Designing an antibody against a phage gp6-like connector protein

The target is a phage gp6-like head-tail connector protein from Bacillota, or possibly one domain of it.

Target sequence: MSSADVLVECKRGMDIPDDNTEFDGVLSQKIMIVKAFARGAGVSDAMLADDLGIGMIVLGVSDLWNQESGEVKFSSAFQLFLNQLAIRSRG

The binder is an antibody Fv, with each chain numbered sequentially as shown.

Starting design: VH: QVQLQQSGPELVKPGASVKMSCKASGYTSRVQSIGWVKQRTGQGLEWIGEIFPYYGLTYYNEKFKDKATLTADKSSNTAYMQLSSLTSEDSAVYFCARESFETRYAYAYWGQGTTVTVSS VL: DIELTQSPASLSASVGETVTITCRASGNLDNDLAWYQQKQGKSPQLLVYKASNLLDGVPSRFSGSGSGTQYSLKINSLQPEDFGSYYCQHRDESGPLTFGGGTKLEIK

Here is the predicted structure of the unmutated complex.
């Protein structure tokens, strides 16, 4: 699954049209942050590329979108996906 | 433009099960969730849980985890709720609902409701 | 889990009056508080999200306010279509979605 595929899925999760590129830079940075957080929680690179991993990234990017700087708070939806992916990463 | 269309009313006997549907239109997001809400006649709103139809992942209110089962068919954008071991306490209107990105943590879109009547 | 207490449980008012409905939380909501209107026999409709953001299409006579553990919905100059039930609702990043007990607004 390519970086472009993840970016498009993030836009869809935030009701941004596929062809609107205005936020691509900010979205790419938030994608990197979510991936780093997930790796720290034990999610493998293989699982980050998995279909479920893409969903987790979209949820995490959505959670970061309107948050003020300083404190990152992820939703229960994100935690559900993260826990599933961390489990699959160990197996 | 998002619409949630729910299945019609159900008249059922105590001890039986019932399954209702909620068909969503207008969105293609993989992370769309559908929430379910109960309202007994003359009473308030209770959150039952939610499902992410694309992934089949569920999150339940503890009160309802042994009463309700949420499933989905992502190819038809349809979520389902099954209620088991019905009693008179389960007679209610059941709504499906979903968030928009702007109104995360709040339900911007609601189905019309499915009335379940449990009678002996 | 957060508990929400609405007051009053019921309220009678006349067209043209201004009313305020309150929602008190057992813990800090960090403005993750929504208000819904429900007319009898209908689905709830979202009015306010994030404590004070009015959804597009909702009349400007509605306003939400508050912070921390106390929030209010104010309806200026009541109209006939404003009578019905009102619910507050909270969901945070890690918990279930919770509704207040509701406030029934009746015509006097």

The site is largely helical, drawing on target residues 9–16, 51–67 and 73–84. Every structure and outcome here is a computed prediction, with no affinity measurement behind it. Each variant is made from, and compared with, the current lead, initially the starting design.

1. Does heavy-chain V31P + L57M + R104Y + Y105R weaken binding? V31 rests on target G55, V58 and L59, and L57 on target L80 and F81. R104 hydrogen-bonds to the target S62 backbone and forms a salt bridge with D63, while Y105 only grazes the target. Yes, binding is predicted to weaken. The variant cannot be placed reliably. Losing the salt bridge or putting proline in a contact loop could be responsible, but the edits cannot be separated.

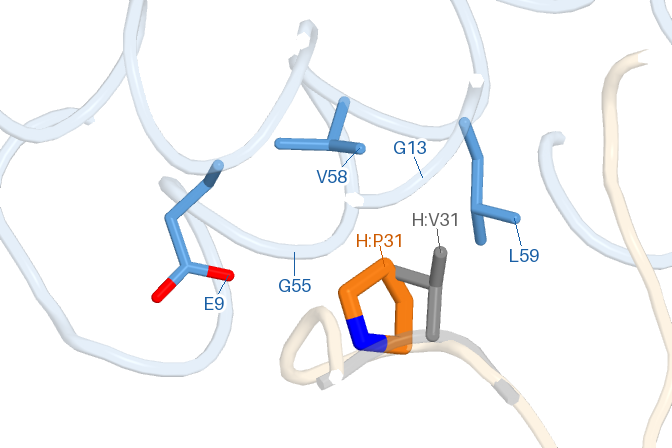
Heavy-chain V31P, with the old side chain gray, the new one orange, and target residues including G55, V58 and L59 blue. These views use one predicted model apiece and draw its polar contacts as dashes; some don't hold up in repeat predictions, and the text doesn't count them.

2. Suppose heavy-chain Y55S + L57M + F101V were introduced: what would happen to binding? Y55 lies against target D51, L52, G55 and F81, hydrogen-bonding to the backbone at D51 and G55. L57 meets target L80 and F81, and F101 covers target M14, S62 and W65. Binding would probably weaken. No dependable pose emerges, though replacing two aromatic rings with short side chains plausibly leaves gaps.

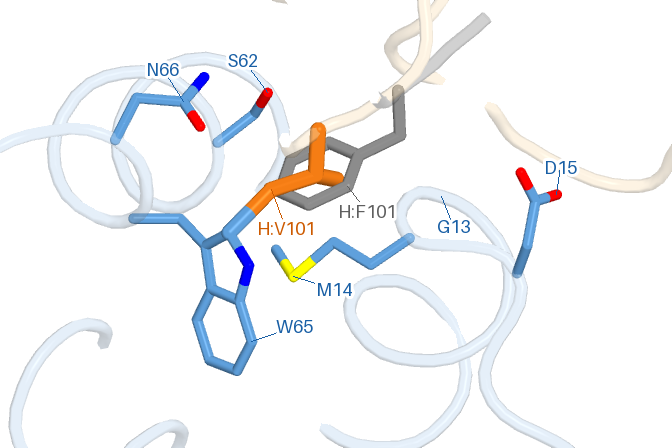
Heavy-chain F101V beside target M14, D15, S62 and W65.

3. Should heavy-chain Y54K + R104Y bind worse than the current lead? Y54 touches and hydrogen-bonds to target D51, and R104 pairs with target D63. Yes, it is expected to bind worse. Its position on the target is uncertain. Tyrosine cannot reproduce arginine's salt bridge, and a lysine near target D51 apparently does not compensate.

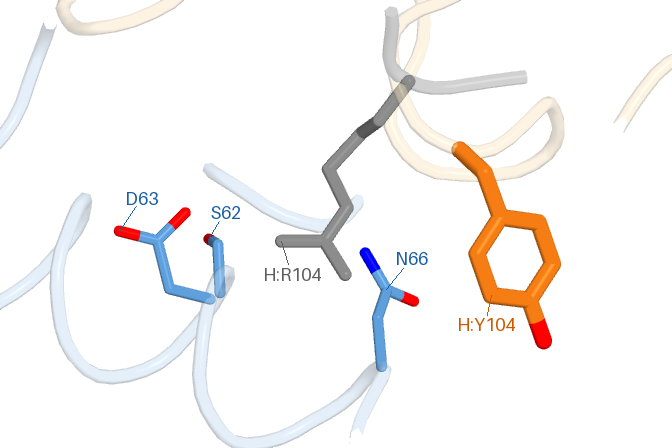
Heavy-chain R104Y beside target S62, D63 and N66.

4. Does heavy-chain Y54D + Y55E with light-chain E93R + S94F make the binder stickier? Both tyrosines contact target D51. Light-chain E93 lies along target K73, F74 and S75 and makes a backbone hydrogen bond with S76, which light-chain S94 just brushes. No, it is predicted to be less sticky. Without a trustworthy pose, charge offers only a guess: two acids may repel target D51, and arginine may repel target K73.

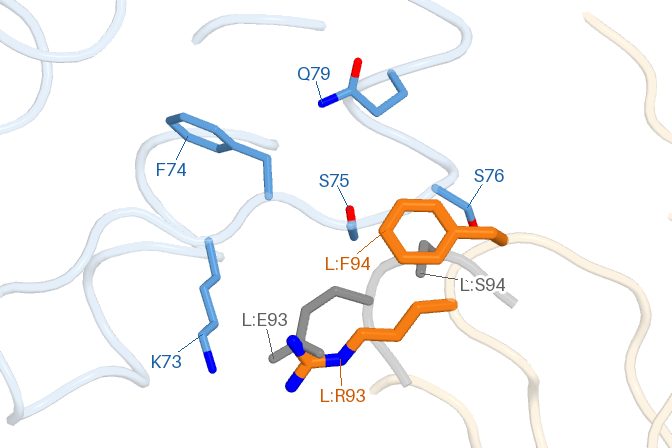
Light-chain E93R + S94F beside target K73, F74, S75 and S76.

5. What is the verdict on heavy-chain F52Y + Y54L + L57T? F52 sits against target A77 and F81, Y54 bonds to target D51, and L57 rests on target L80 and F81. Unfavourable; computed binding goes down. The new contacts are unresolved. Leucine cannot make a side-chain hydrogen bond, and the other edits bring hydroxyl groups to a nonpolar patch, so either effect could matter.

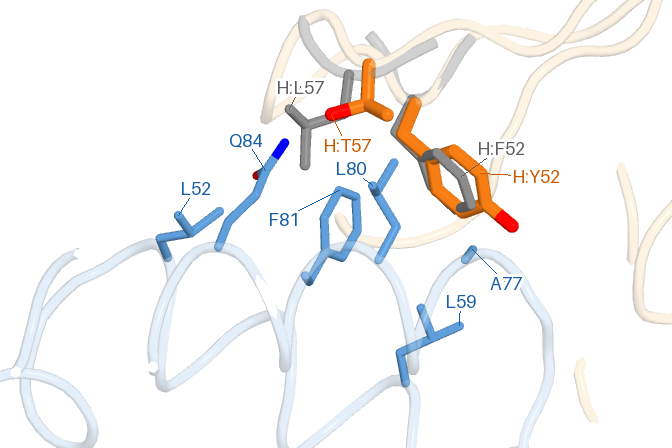
Heavy-chain F52Y + L57T beside target A77, L80 and F81.

6. Does heavy-chain Y54N + L57F with light-chain D32N + S94N make a better or a worse binder? Heavy-chain Y54 and L57 contact target D51 and the L80–F81 patch respectively. Light-chain D32 has no stable contact, and S94 skims target S76. A worse binder, by prediction. No pose is reliable enough to explain it, although asparagine might fall short of target D51 and phenylalanine might fit the patch poorly.

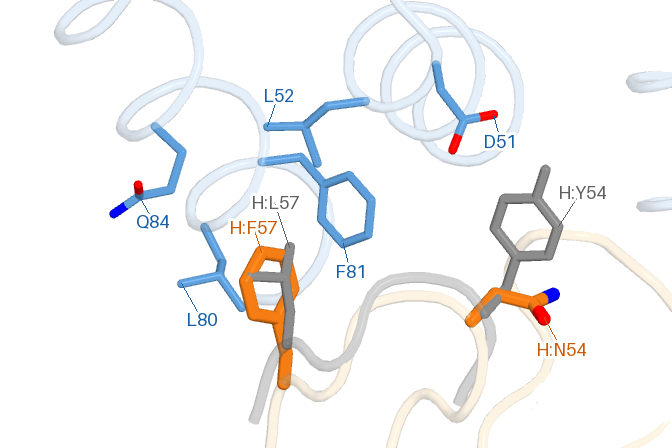
Heavy-chain L57F + Y54N beside target D51, L80 and F81.

7. Does heavy-chain F52Y + Y55F + L57M with light-chain G95L weaken binding? All three heavy-chain residues meet target F81, with Y55 also bonding to the target backbone. Light-chain G95 lightly touches target S76. Yes, modelled binding is weaker, and the starting design remains the current lead. The pose is again uncertain. Even conservative edits might add up around one target ring, or the light-chain loop may need glycine's flexibility.

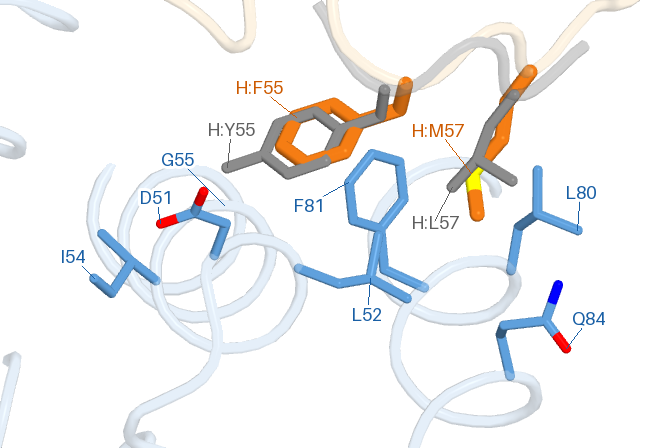
Heavy-chain Y55F + L57M beside target D51, L52, G55, L80 and F81.

8. Suppose heavy-chain Y54H were combined with light-chain D32Y: how would binding respond? Heavy-chain Y54 both packs against and hydrogen-bonds to target D51, whereas light-chain D32 has no lasting partner. Binding would likely improve, and this becomes the current lead. Heavy-chain H54 keeps the hydrogen bond without the packing, light-chain Y32 finds no steady partner, and light-chain E93 loses target F74. Histidine suits an acidic neighbour, but these contacts do not explain the gain.

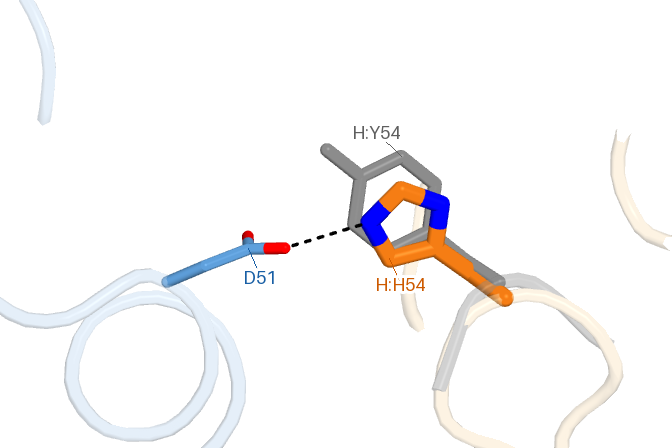
Heavy-chain Y54H beside target D51.

9. Should heavy-chain E102R bind worse than the current lead? E102 lies in CDR-H3 and has no consistent contact with the target. Yes, it is predicted to bind far worse, and the edit is dropped. The variant has no credible pose. Lost contacts cannot account for this, but the charge reversal may disturb the loop in its present surroundings.

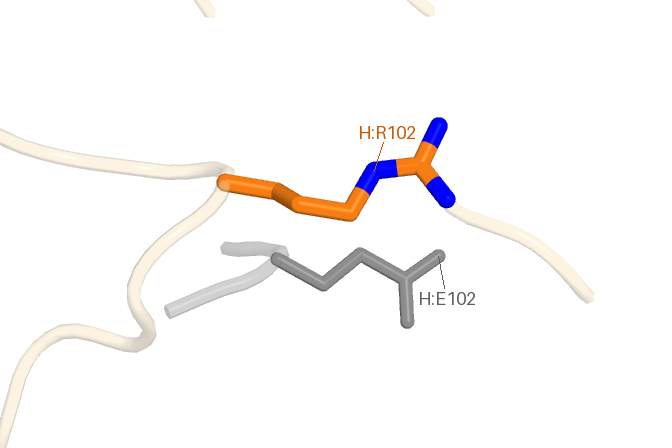
Heavy-chain E102R, with no target residue near enough to be drawn.

10. Does heavy-chain Q32Y + F101L + E102R with light-chain E93F make the binder stickier? Heavy-chain Q32 and E102 lack steady contacts, while F101 covers target M14, D15, S62 and W65. Light-chain E93 touches target K73 and S75 and bonds to the S76 backbone. Yes, it is predicted to be stickier, and all four edits carry forward. Heavy-chain L101 meets target G13, M14 and S62, its backbone bonding to S62 and N66. Heavy-chain R102 rests on target M14, while Y32 stays unengaged. Light-chain F93 adds target Q67 and F74. Elsewhere, heavy-chain F52 reaches target L59, and R104 gains hydrogen bonds to target S62 and S75. E102R fared badly alone, so its effect seems to depend on context; perhaps leucine makes room for it.

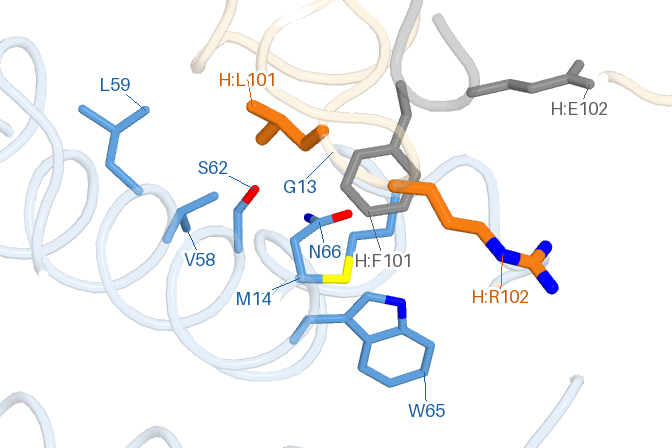
Heavy-chain F101L + E102R beside target G13, M14, S62, W65 and N66.

11. What is the verdict on heavy-chain F52L + L57F with light-chain K50R? Heavy-chain F52 spans target L59, A77 and F81, and L57 meets target L80 and F81. Light-chain K50 hydrogen-bonds to the target N66 backbone. Strongly unfavourable; predicted binding falls a long way. Heavy-chain L52 has no stable contact, F57 keeps only target F81, and light-chain R50 merely grazes target N66. The binder shifts, losing further contacts at target R12, G55 and S62. The patch probably needs the right shapes as well as nonpolar character, though the lost N66 bond may contribute.

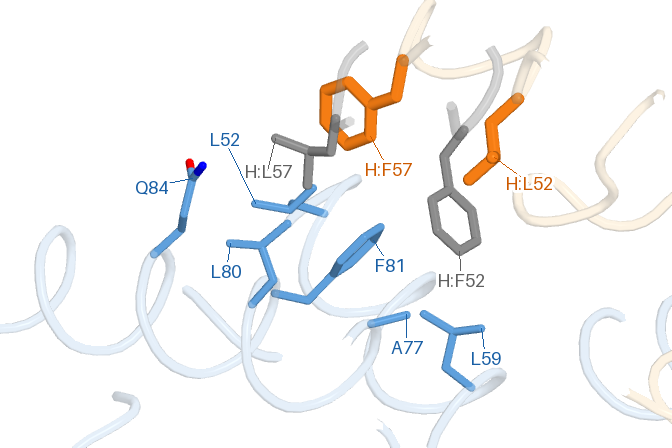
Heavy-chain L57F + F52L beside target L59, A77, L80 and F81.

12. Does heavy-chain S100H give a better or a worse binder? S100 only just reaches target D15. A better binder is predicted, and it becomes the current lead. H100 lies against target M14 and D15 and hydrogen-bonds to D15. This edit comes alone, so it earns the credit: the ring probably bridges a gap that serine leaves open while offering the acid a polar partner.

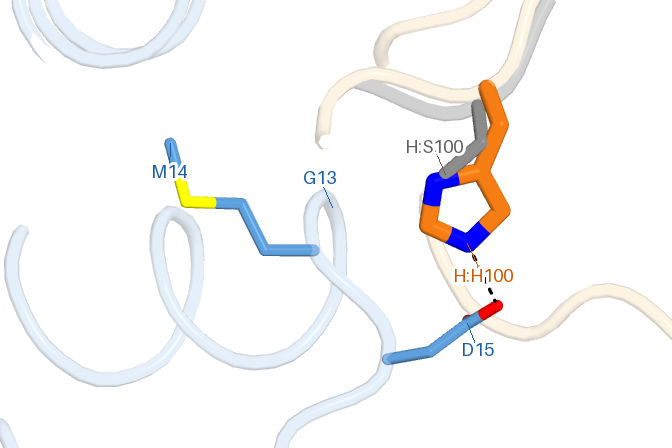
Heavy-chain S100H beside target G13, M14 and D15.

13. Does heavy-chain R30I with light-chain D30E + F93S weaken binding? Heavy-chain R30 forms salt bridges with target E9 and D51, and light-chain D30 forms one with target K73. Light-chain F93 covers target Q67, K73, F74 and S75. Yes, binding is expected to weaken. Heavy-chain I30 scarcely reaches either acid, while light-chain E30 preserves its salt bridge. Light-chain S93 retains the backbone bond to target S76 but gives up Q67 and F74. Heavy-chain Y105 gains target S75, which seemingly cannot offset the lost charge pairing and packing.

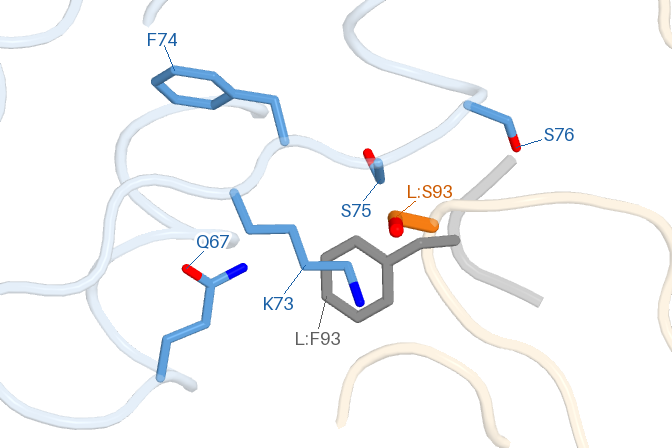
Light-chain F93S beside target Q67, K73, F74, S75 and S76.

14. Suppose heavy-chain H54Y + Y55F + T103G were introduced: what would binding do? H54 hydrogen-bonds to target D51. Y55 bonds to that residue's backbone and lies against target D51, L52, G55 and F81, while T103 brushes target N66. There would probably be little change, so the current lead stays. Y54 keeps the bond and adds packing, F55 holds the same neighbours without its hydrogen bond, and G103 remains marginal. Heavy-chain H100 and R104 lose packing on target M14 and S62 respectively. At heavy-chain 55 the ring appears to matter more than the hydroxyl, although gains and losses could cancel.

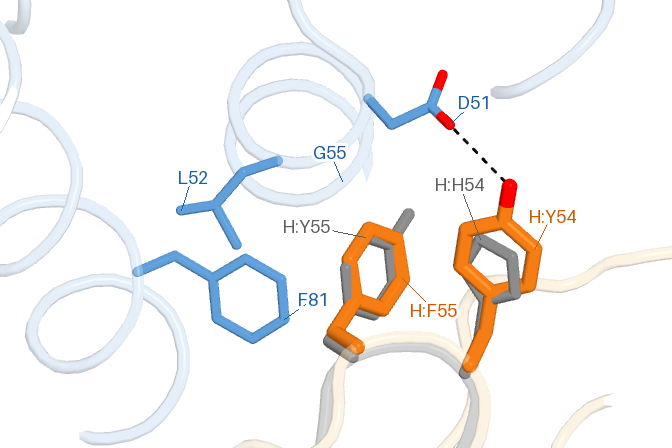
Heavy-chain Y55F + H54Y beside target D51, L52, G55 and F81.

15. Should heavy-chain S33G + T58S with light-chain R91E bind worse than the current lead? Heavy-chain S33 has no steady contact, T58 skims target L80, and light-chain R91 skims target S76. No, it is predicted to bind better, and all three edits are kept. The new residues hardly engage the target, but hydrogen bonds appear from heavy-chain R104 to target N66, heavy-chain Y105 to target Q67, and light-chain F93 to target S76. Bonds to the target backbone at D51 and L59 disappear, as does packing on F74. The benefit is probably indirect, through how the loops settle.

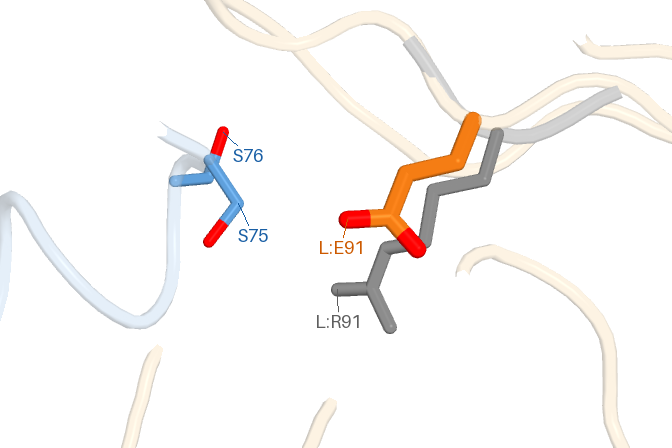
Light-chain R91E beside target S75 and S76.

Variant 15 is the best overall, with a confidently modelled interface and far better predicted binding than the start. It carries heavy-chain Q32Y + S33G + Y54H + T58S + S100H + F101L + E102R and light-chain D32Y + R91E + E93F.

Final design: VH: QVQLQQSGPELVKPGASVKMSCKASGYTSRVYGIGWVKQRTGQGLEWIGEIFPHYGLSYYNEKFKDKATLTADKSSNTAYMQLSSLTSEDSAVYFCAREHLRTRYAYAYWGQGTTVTVSS VL: DIELTQSPASLSASVGETVTITCRASGNLDNYLAWYQQKQGKSPQLLVYKASNLLDGVPSRFSGSGSGTQYSLKINSLQPEDFGSYYCQHEDFSGPLTFGGGTKLEIK

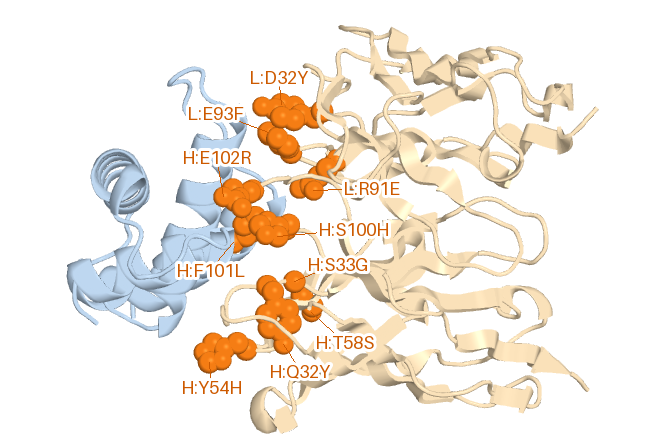
The whole final complex, with the target pale blue, the binder pale orange, and side chains that differ from the start as orange spheres.

The predictions favour a closely fitted nonpolar centre: heavy-chain V31 on target G55, V58 and L59, with heavy-chain F52, an aromatic ring at 55, and L57 gathered around target F81. Around it they favour complementary charges, with heavy-chain R30 facing target E9 and D51, heavy-chain R104 facing target D63, and an acid at light-chain 30 facing target K73. Target D51 also takes a hydrogen bond from histidine or tyrosine at heavy-chain 54.

In CDR-H3, the predictions favour heavy-chain H100 against target M14 and D15, the only gain traced to a single edit, and L101 together with R102 near target G13, M14 and S62. They also favour a bulky light-chain F93 along target K73 and S75, with backbone bonds to S76.

The changes they disfavour, mostly judged in combination, are removing the arginines at heavy-chain 30 or 104, placing acids beside target D51, shrinking heavy-chain 52 or 55, replacing heavy-chain L57, and introducing heavy-chain E102R on its own.